Designing a nanobody against a polymer-forming protein

The target was a polymer-forming protein from the Rhizobium/Agrobacterium group, or possibly one domain of it. The site lay toward the N-terminus of this sequence, on β-strands and neighbouring loops.

Target sequence: MDQHIGDLIVTDVTIVSRHVTGLTHVKPGGNLIASGGLSGGLKIEAGANAVVSGEVGRNIHNEGNLVLSGNVLGRILGPGSVIKSAEASVSGDDRPLTS

Starting nanobody: DVQLVESGGGLVQPGGSLRLSCAASGFTVNDYLMGWFRQAPGKEREFIGAIIEGSDDTFYAVSVKGRFTISRDNSKNTLYLQMNSLRPEDTAVYYCAAERTGVISSPPEHAYWGQGTLVTVSS

Every structure and outcome here was a computed prediction, not a laboratory measurement. Numbering is sequential along each chain, and all substitutions were in the nanobody.

At the start, Gly102 and Ile104 in CDR3, the third binding loop, made backbone-to-backbone hydrogen bonds with target Ser17 and Ile15, respectively. The nanobody's Leu33, Phe47 and Phe59 gathered around target Ile15, while its Glu53 formed a salt bridge with target Arg18.

1. The pair p.Ala50Gly + p.Gly102Leu ranked far worse than the starting design. In CDR2, Ala50 had only grazed target Ile15, whereas Gly102 had paired with the target backbone. The variant could not be placed reliably. Leucine may have crowded that pairing, but the two effects were not separated.

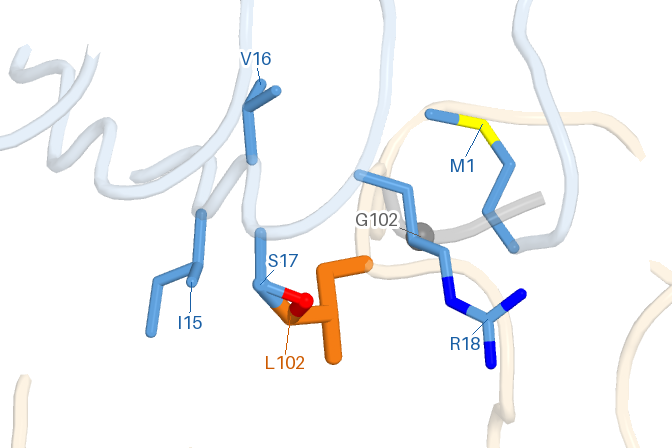
Substitution p.Gly102Leu near target Ile15, Val16, Ser17 and Arg18, with the old side chain gray, the new one orange and the target blue. The close-ups each come from a single predicted structure, whose polar contacts are dashed; some don't hold up in repeat predictions, and the text doesn't count them.

2. With p.Glu53Asp + p.Ile104Leu, the design ranked better and became the best so far. In CDR2, the shorter Asp53 kept the hydrogen bond to target Ser17 and the salt bridge to Arg18. Leu104 preserved the backbone pairing, and nanobody Arg100 gained contact with target Asp2. These conservative changes may have refined the fit, though neither could be credited alone.

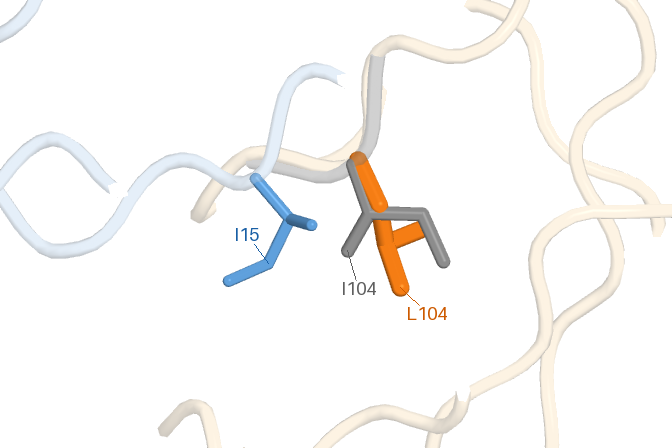
Substitution p.Ile104Leu beside target Ile15.

3. Substitution p.Leu33Trp was predicted to be very harmful. This CDR1 leucine had rested against target Ile15 and Ser17, and with tryptophan no dependable binding arrangement emerged. The large indole ring probably did not fit there.

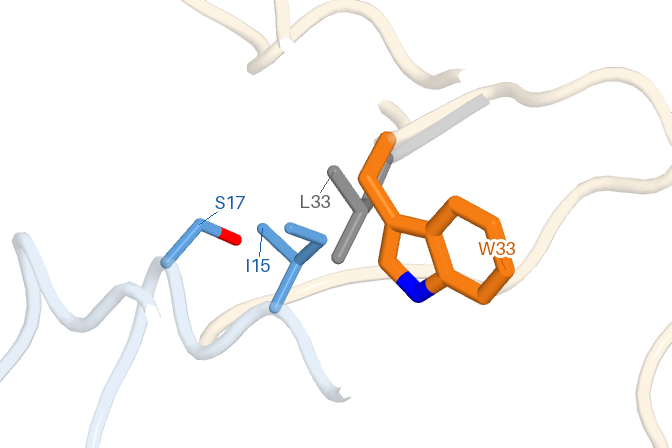
Substitution p.Leu33Trp laid onto the earlier design's pose, with target Ile15 and Ser17.

4. Substitution p.Pro107Asn was predicted to be helpful and was carried forward. The CDR3 proline had made no consistent contact, and asparagine only brushed target Asp12. However, neighbouring Ser106 gained a hydrogen bond to that aspartate, while Arg100 lost its contact with target Asp2. Removing proline's rigid ring may have let the loop settle differently.

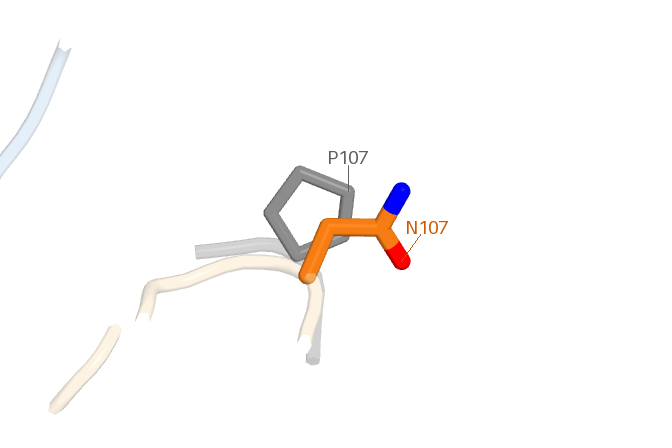
Substitution p.Pro107Asn, with no target residue near enough to draw.

5. The pair p.Leu33Asp + p.Phe59Tyr ranked far below the best design so far. In CDR2, Tyr59 still lay against target Ile15 and Ile33. Position 33 of the nanobody traded its contact with target Ile15 for a hydrogen bond to Ser17, and Asp53 lost its own bond to that serine. A charge beside a hydrophobic patch was a plausible cause, though it was not tested alone.

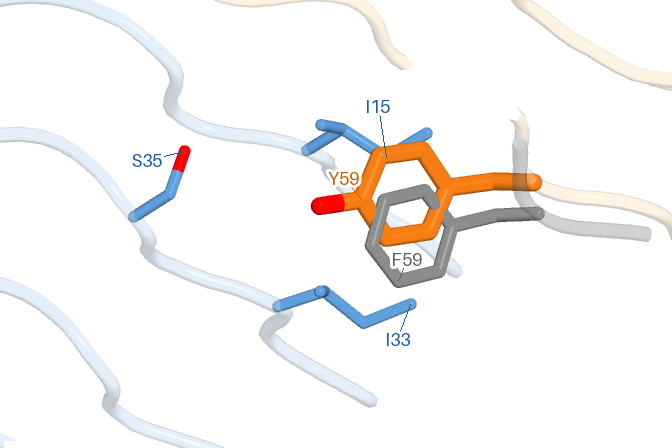
Substitution p.Phe59Tyr with target Ile15, Ile33 and Ser35.

6. The p.Arg100Asn design was predicted to bind more tightly and became the best so far. This CDR3 position kept its backbone hydrogen bond to target Arg18. Elsewhere, Leu33 regained contact with target Ser17, and Phe59 lost contact with target Ile15. Removing a long, positive side chain near a target arginine may have eased repulsion or crowding.

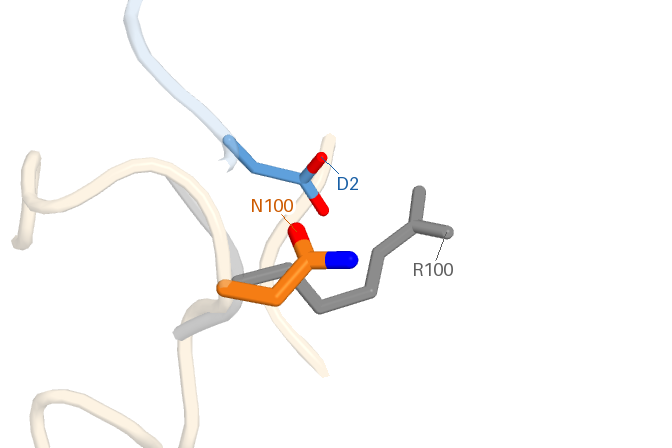
Substitution p.Arg100Asn beside target Asp2.

7. Together, p.Asp53Tyr + p.Ser105Leu were predicted to be very harmful. Asp53 had engaged target Ser17 and Arg18, and Ser105 in CDR3 had sat against target Thr14. The variant's placement was uncertain. Losing the acidic partner for the arginine could explain this, although the pair did not isolate that effect.

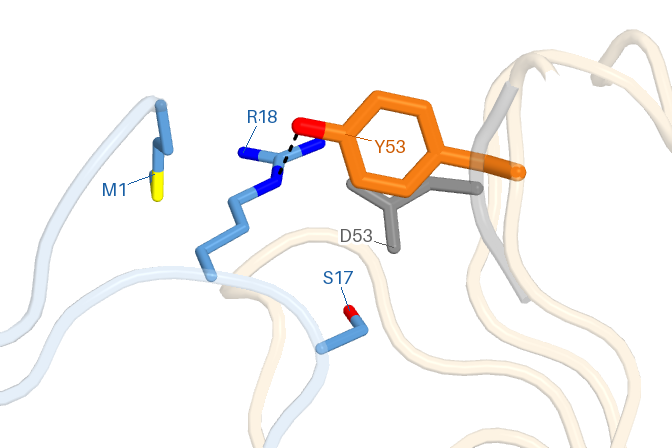
Substitution p.Asp53Tyr with target Met1, Ser17 and Arg18.

8. The p.Leu33Met design ranked far worse. Methionine still reached target Ile15 but lacked leucine's contact with Ser17. Hydrophobicity alone was apparently insufficient, and leucine's branched shape may have filled the space better than a flexible, unbranched chain.

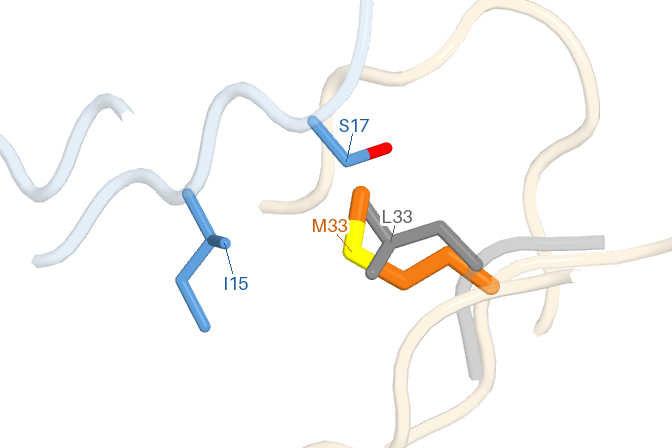
Substitution p.Leu33Met near target Ile15 and Ser17.

9. Substitution p.Phe59Trp was predicted to be harmless, but brought no clear gain and was not kept. Both rings leaned on target Ile33, suggesting that this position had room for a larger aromatic group without needing one.

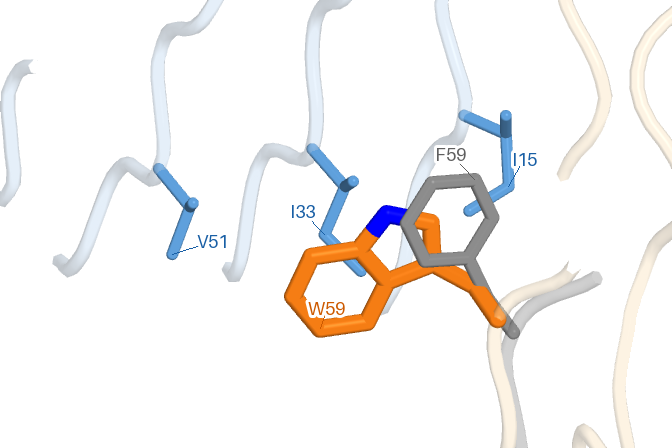
Substitution p.Phe59Trp with target Ile15, Ile33 and Val51.

10. With p.Leu104Ile + p.Asn107Gln, predicted binding was much weaker. Ile104 kept the backbone bond to target Ile15 and added packing against it, while Gln107 lightly touched target Thr11 as well as Asp12. These contacts did not explain the drop, and neither substitution could be singled out.

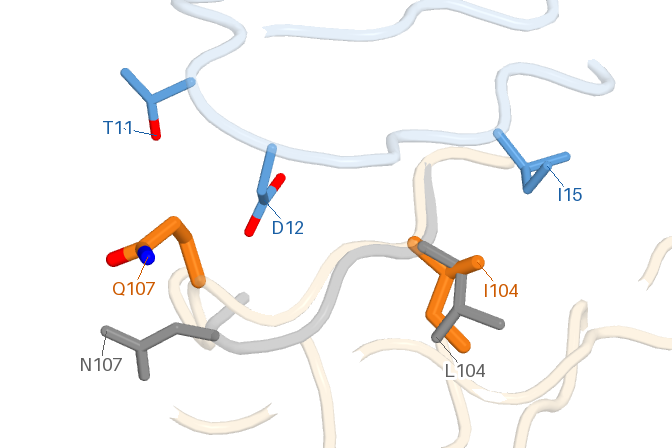
Substitutions p.Leu104Ile + p.Asn107Gln with target Thr11, Asp12 and Ile15.

11. Substitution p.Ser105Gly ranked far worse. Serine's packing against target Thr14 gave way to glancing contacts with Asp12, Val13 and Thr14. Glycine has no side chain and allows more backbone freedom, so it may also have loosened CDR3 beside the paired segment.

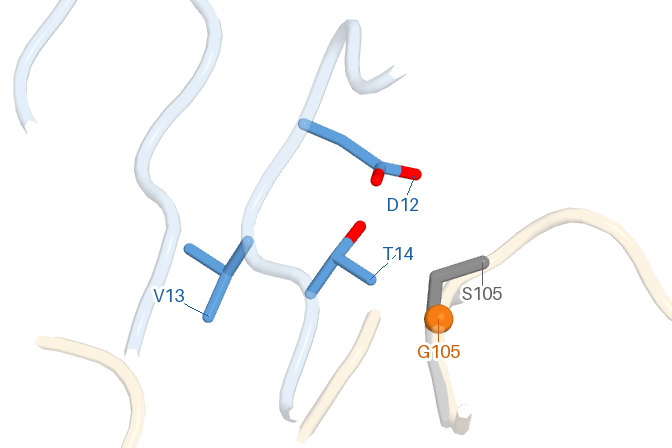
Substitution p.Ser105Gly alongside target Asp12, Val13 and Thr14.

12. The p.Thr101Gly design was predicted to bind much more weakly. This CDR3 threonine had pressed against target Gln3, whereas glycine merely skimmed Asp2, Gln3, His4 and Arg18. Lost packing and a more flexible loop were both plausible causes.

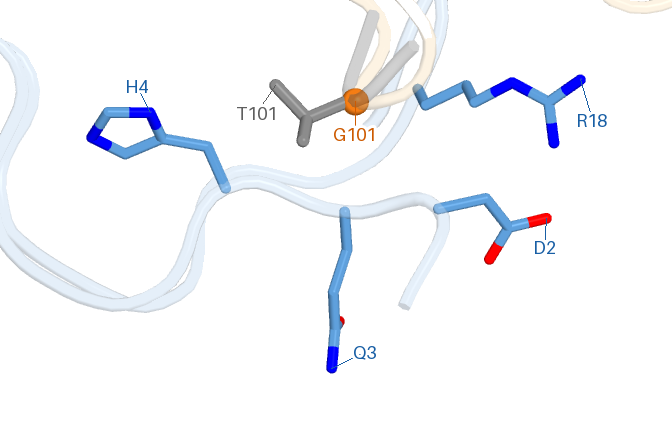
Substitution p.Thr101Gly near target Asp2, Gln3, His4 and Arg18.

13. Substitution p.Asn100His left the ranking about the same, so asparagine stayed. Histidine retained the backbone hydrogen bond to target Arg18 and added a hydrogen bond to Asp2. The new bond brought no evident benefit, perhaps because polar groups must give up bonds to water in order to pair.

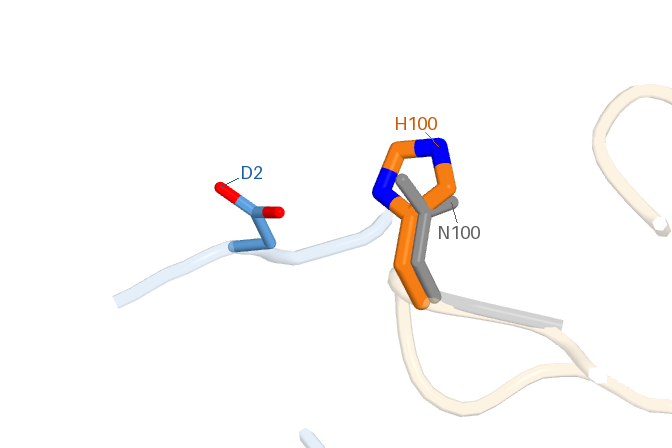
Substitution p.Asn100His beside target Asp2.

14. The combination p.Ile52His + p.Asp53Ser ranked far worse. Both original CDR2 residues had contacted target Ser17, and Asp53 had also paired with target Arg18. No convincing complex was predicted for the variant. Either altered packing or the missing negative charge could have been responsible.

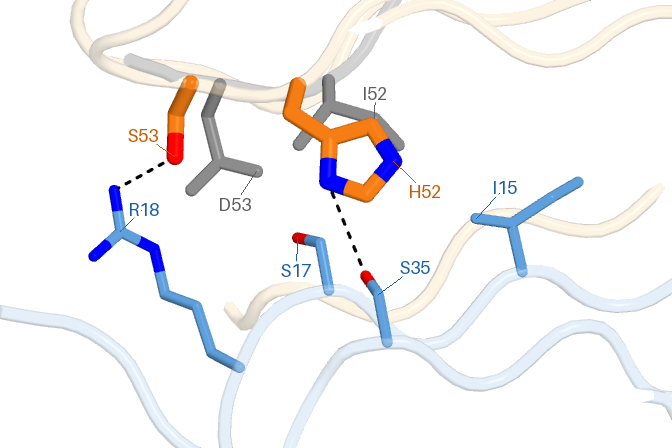
Substitutions p.Ile52His + p.Asp53Ser with target Ile15, Ser17, Arg18 and Ser35.

15. On its own, p.Asp53Tyr was predicted to be very harmful. A bulky, neutral ring replaced the carboxylate that had engaged target Ser17 and Arg18, and the nanobody could no longer be positioned reliably. This change was enough to account for design 7, leaving the effect of Leu105 unknown.

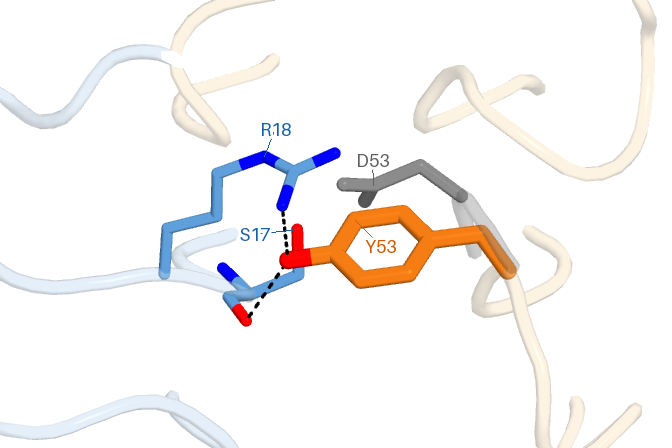
Substitution p.Asp53Tyr near target Ser17 and Arg18.

16. The p.Asn100Tyr design ranked worse. Tyrosine lost the backbone hydrogen bond to target Arg18 and only grazed that residue and Asp2. Nanobody Thr101 also lost its packing against target Gln3, although Phe59 regained contact with target Ile15. The large ring may have displaced this part of CDR3.

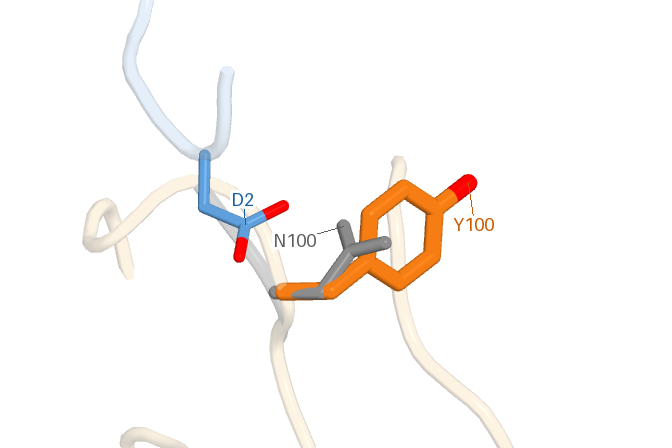
Substitution p.Asn100Tyr beside target Asp2.

17. With p.Thr101Tyr, the nanobody was predicted to bind more weakly. Tyrosine kept the contact with target Gln3 and extended to Asp2, so the contacts alone did not explain the decline. Threonine's compact, β-branched shape may have suited the loop better.

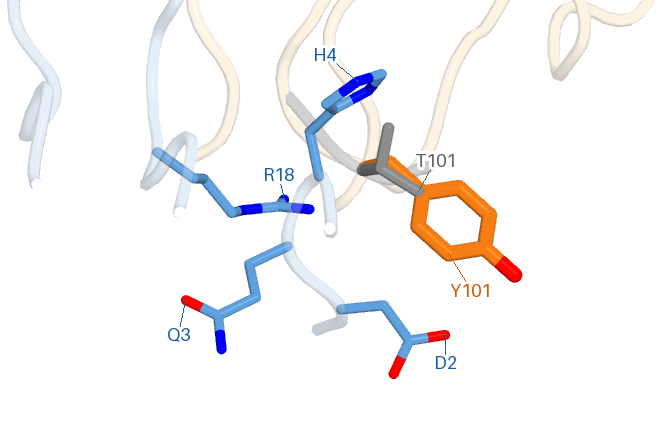
Substitution p.Thr101Tyr with target Asp2, Gln3, His4 and Arg18.

18. The pair p.Asp53Asn + p.Thr101Ala ranked far worse. Asn53, similar in shape to aspartate but neutral, kept the hydrogen bond to target Ser17 and lost the salt bridge to Arg18. Ala101 made only faint contacts with target Gln3 and nearby residues. Either loss, or both, may have mattered.

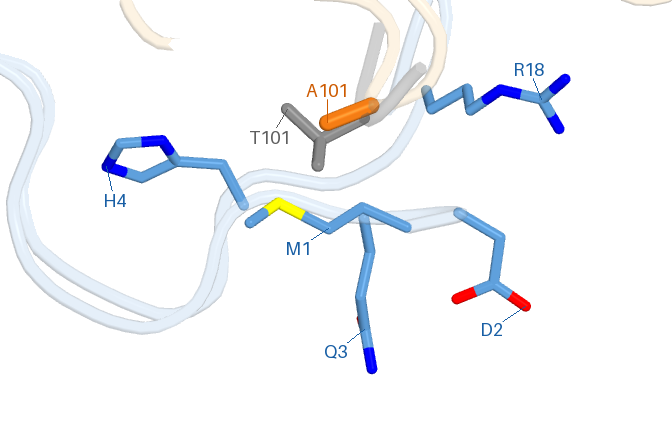
Substitution p.Thr101Ala near target Met1, Asp2, Gln3, His4 and Arg18.

19. Substitution p.Ser105Asn ranked about level with the best design so far and was not adopted. Asparagine rested against target Thr14 as serine had. Taken with the glycine result, this suggested that a small side chain preserving the contact was sufficient.

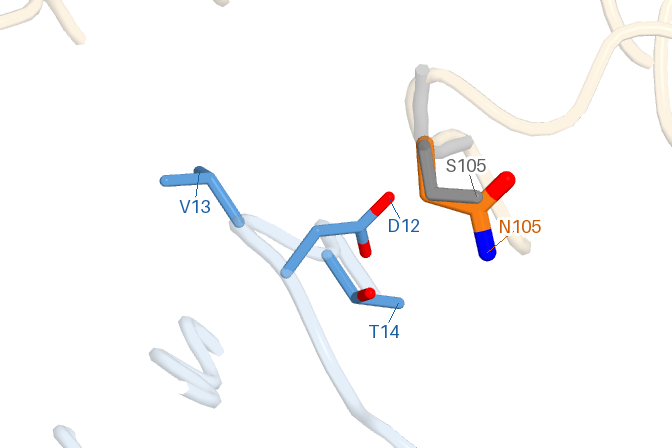
Substitution p.Ser105Asn alongside target Asp12, Val13 and Thr14.

The best overall was design 6, which carried p.Glu53Asp + p.Arg100Asn + p.Ile104Leu + p.Pro107Asn. It ranked far better than the start, and its interface was predicted with confidence.

Final nanobody: DVQLVESGGGLVQPGGSLRLSCAASGFTVNDYLMGWFRQAPGKEREFIGAIIDGSDDTFYAVSVKGRFTISRDNSKNTLYLQMNSLRPEDTAVYYCAAENTGVLSSNPEHAYWGQGTLVTVSS

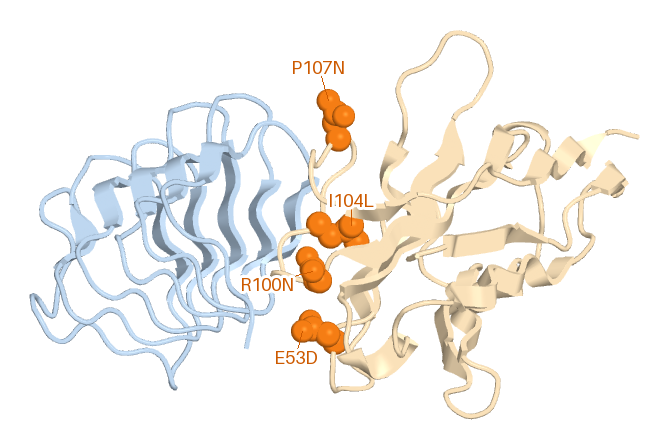
The final complex, with the target pale blue, the nanobody pale orange and the side chains that differ from the start as orange spheres.

Against this target, the predictions favored a CDR3 that paired with the target backbone, through Gly102 to target Ser17 and Leu104 to target Ile15. Around that pairing, Thr101 met target Gln3, Val103 met target His4 and Leu8, and Ser106 hydrogen-bonded to target Asp12. Serine or asparagine suited position 105, asparagine or histidine suited 100, and asparagine outranked proline at 107.

Outside CDR3, they favored an acidic residue at 53, facing target Ser17 and Arg18, and leucine at 33, against target Ile15 and Ser17. Framework Phe47 covered target Val13 and Ile15, and either phenylalanine or tryptophan at 59 served against target Ile33. The predictions argued against glycine at 101 or 105, tyrosine at 53, 100 or 101, and even hydrophobic replacements for Leu33 such as methionine or tryptophan.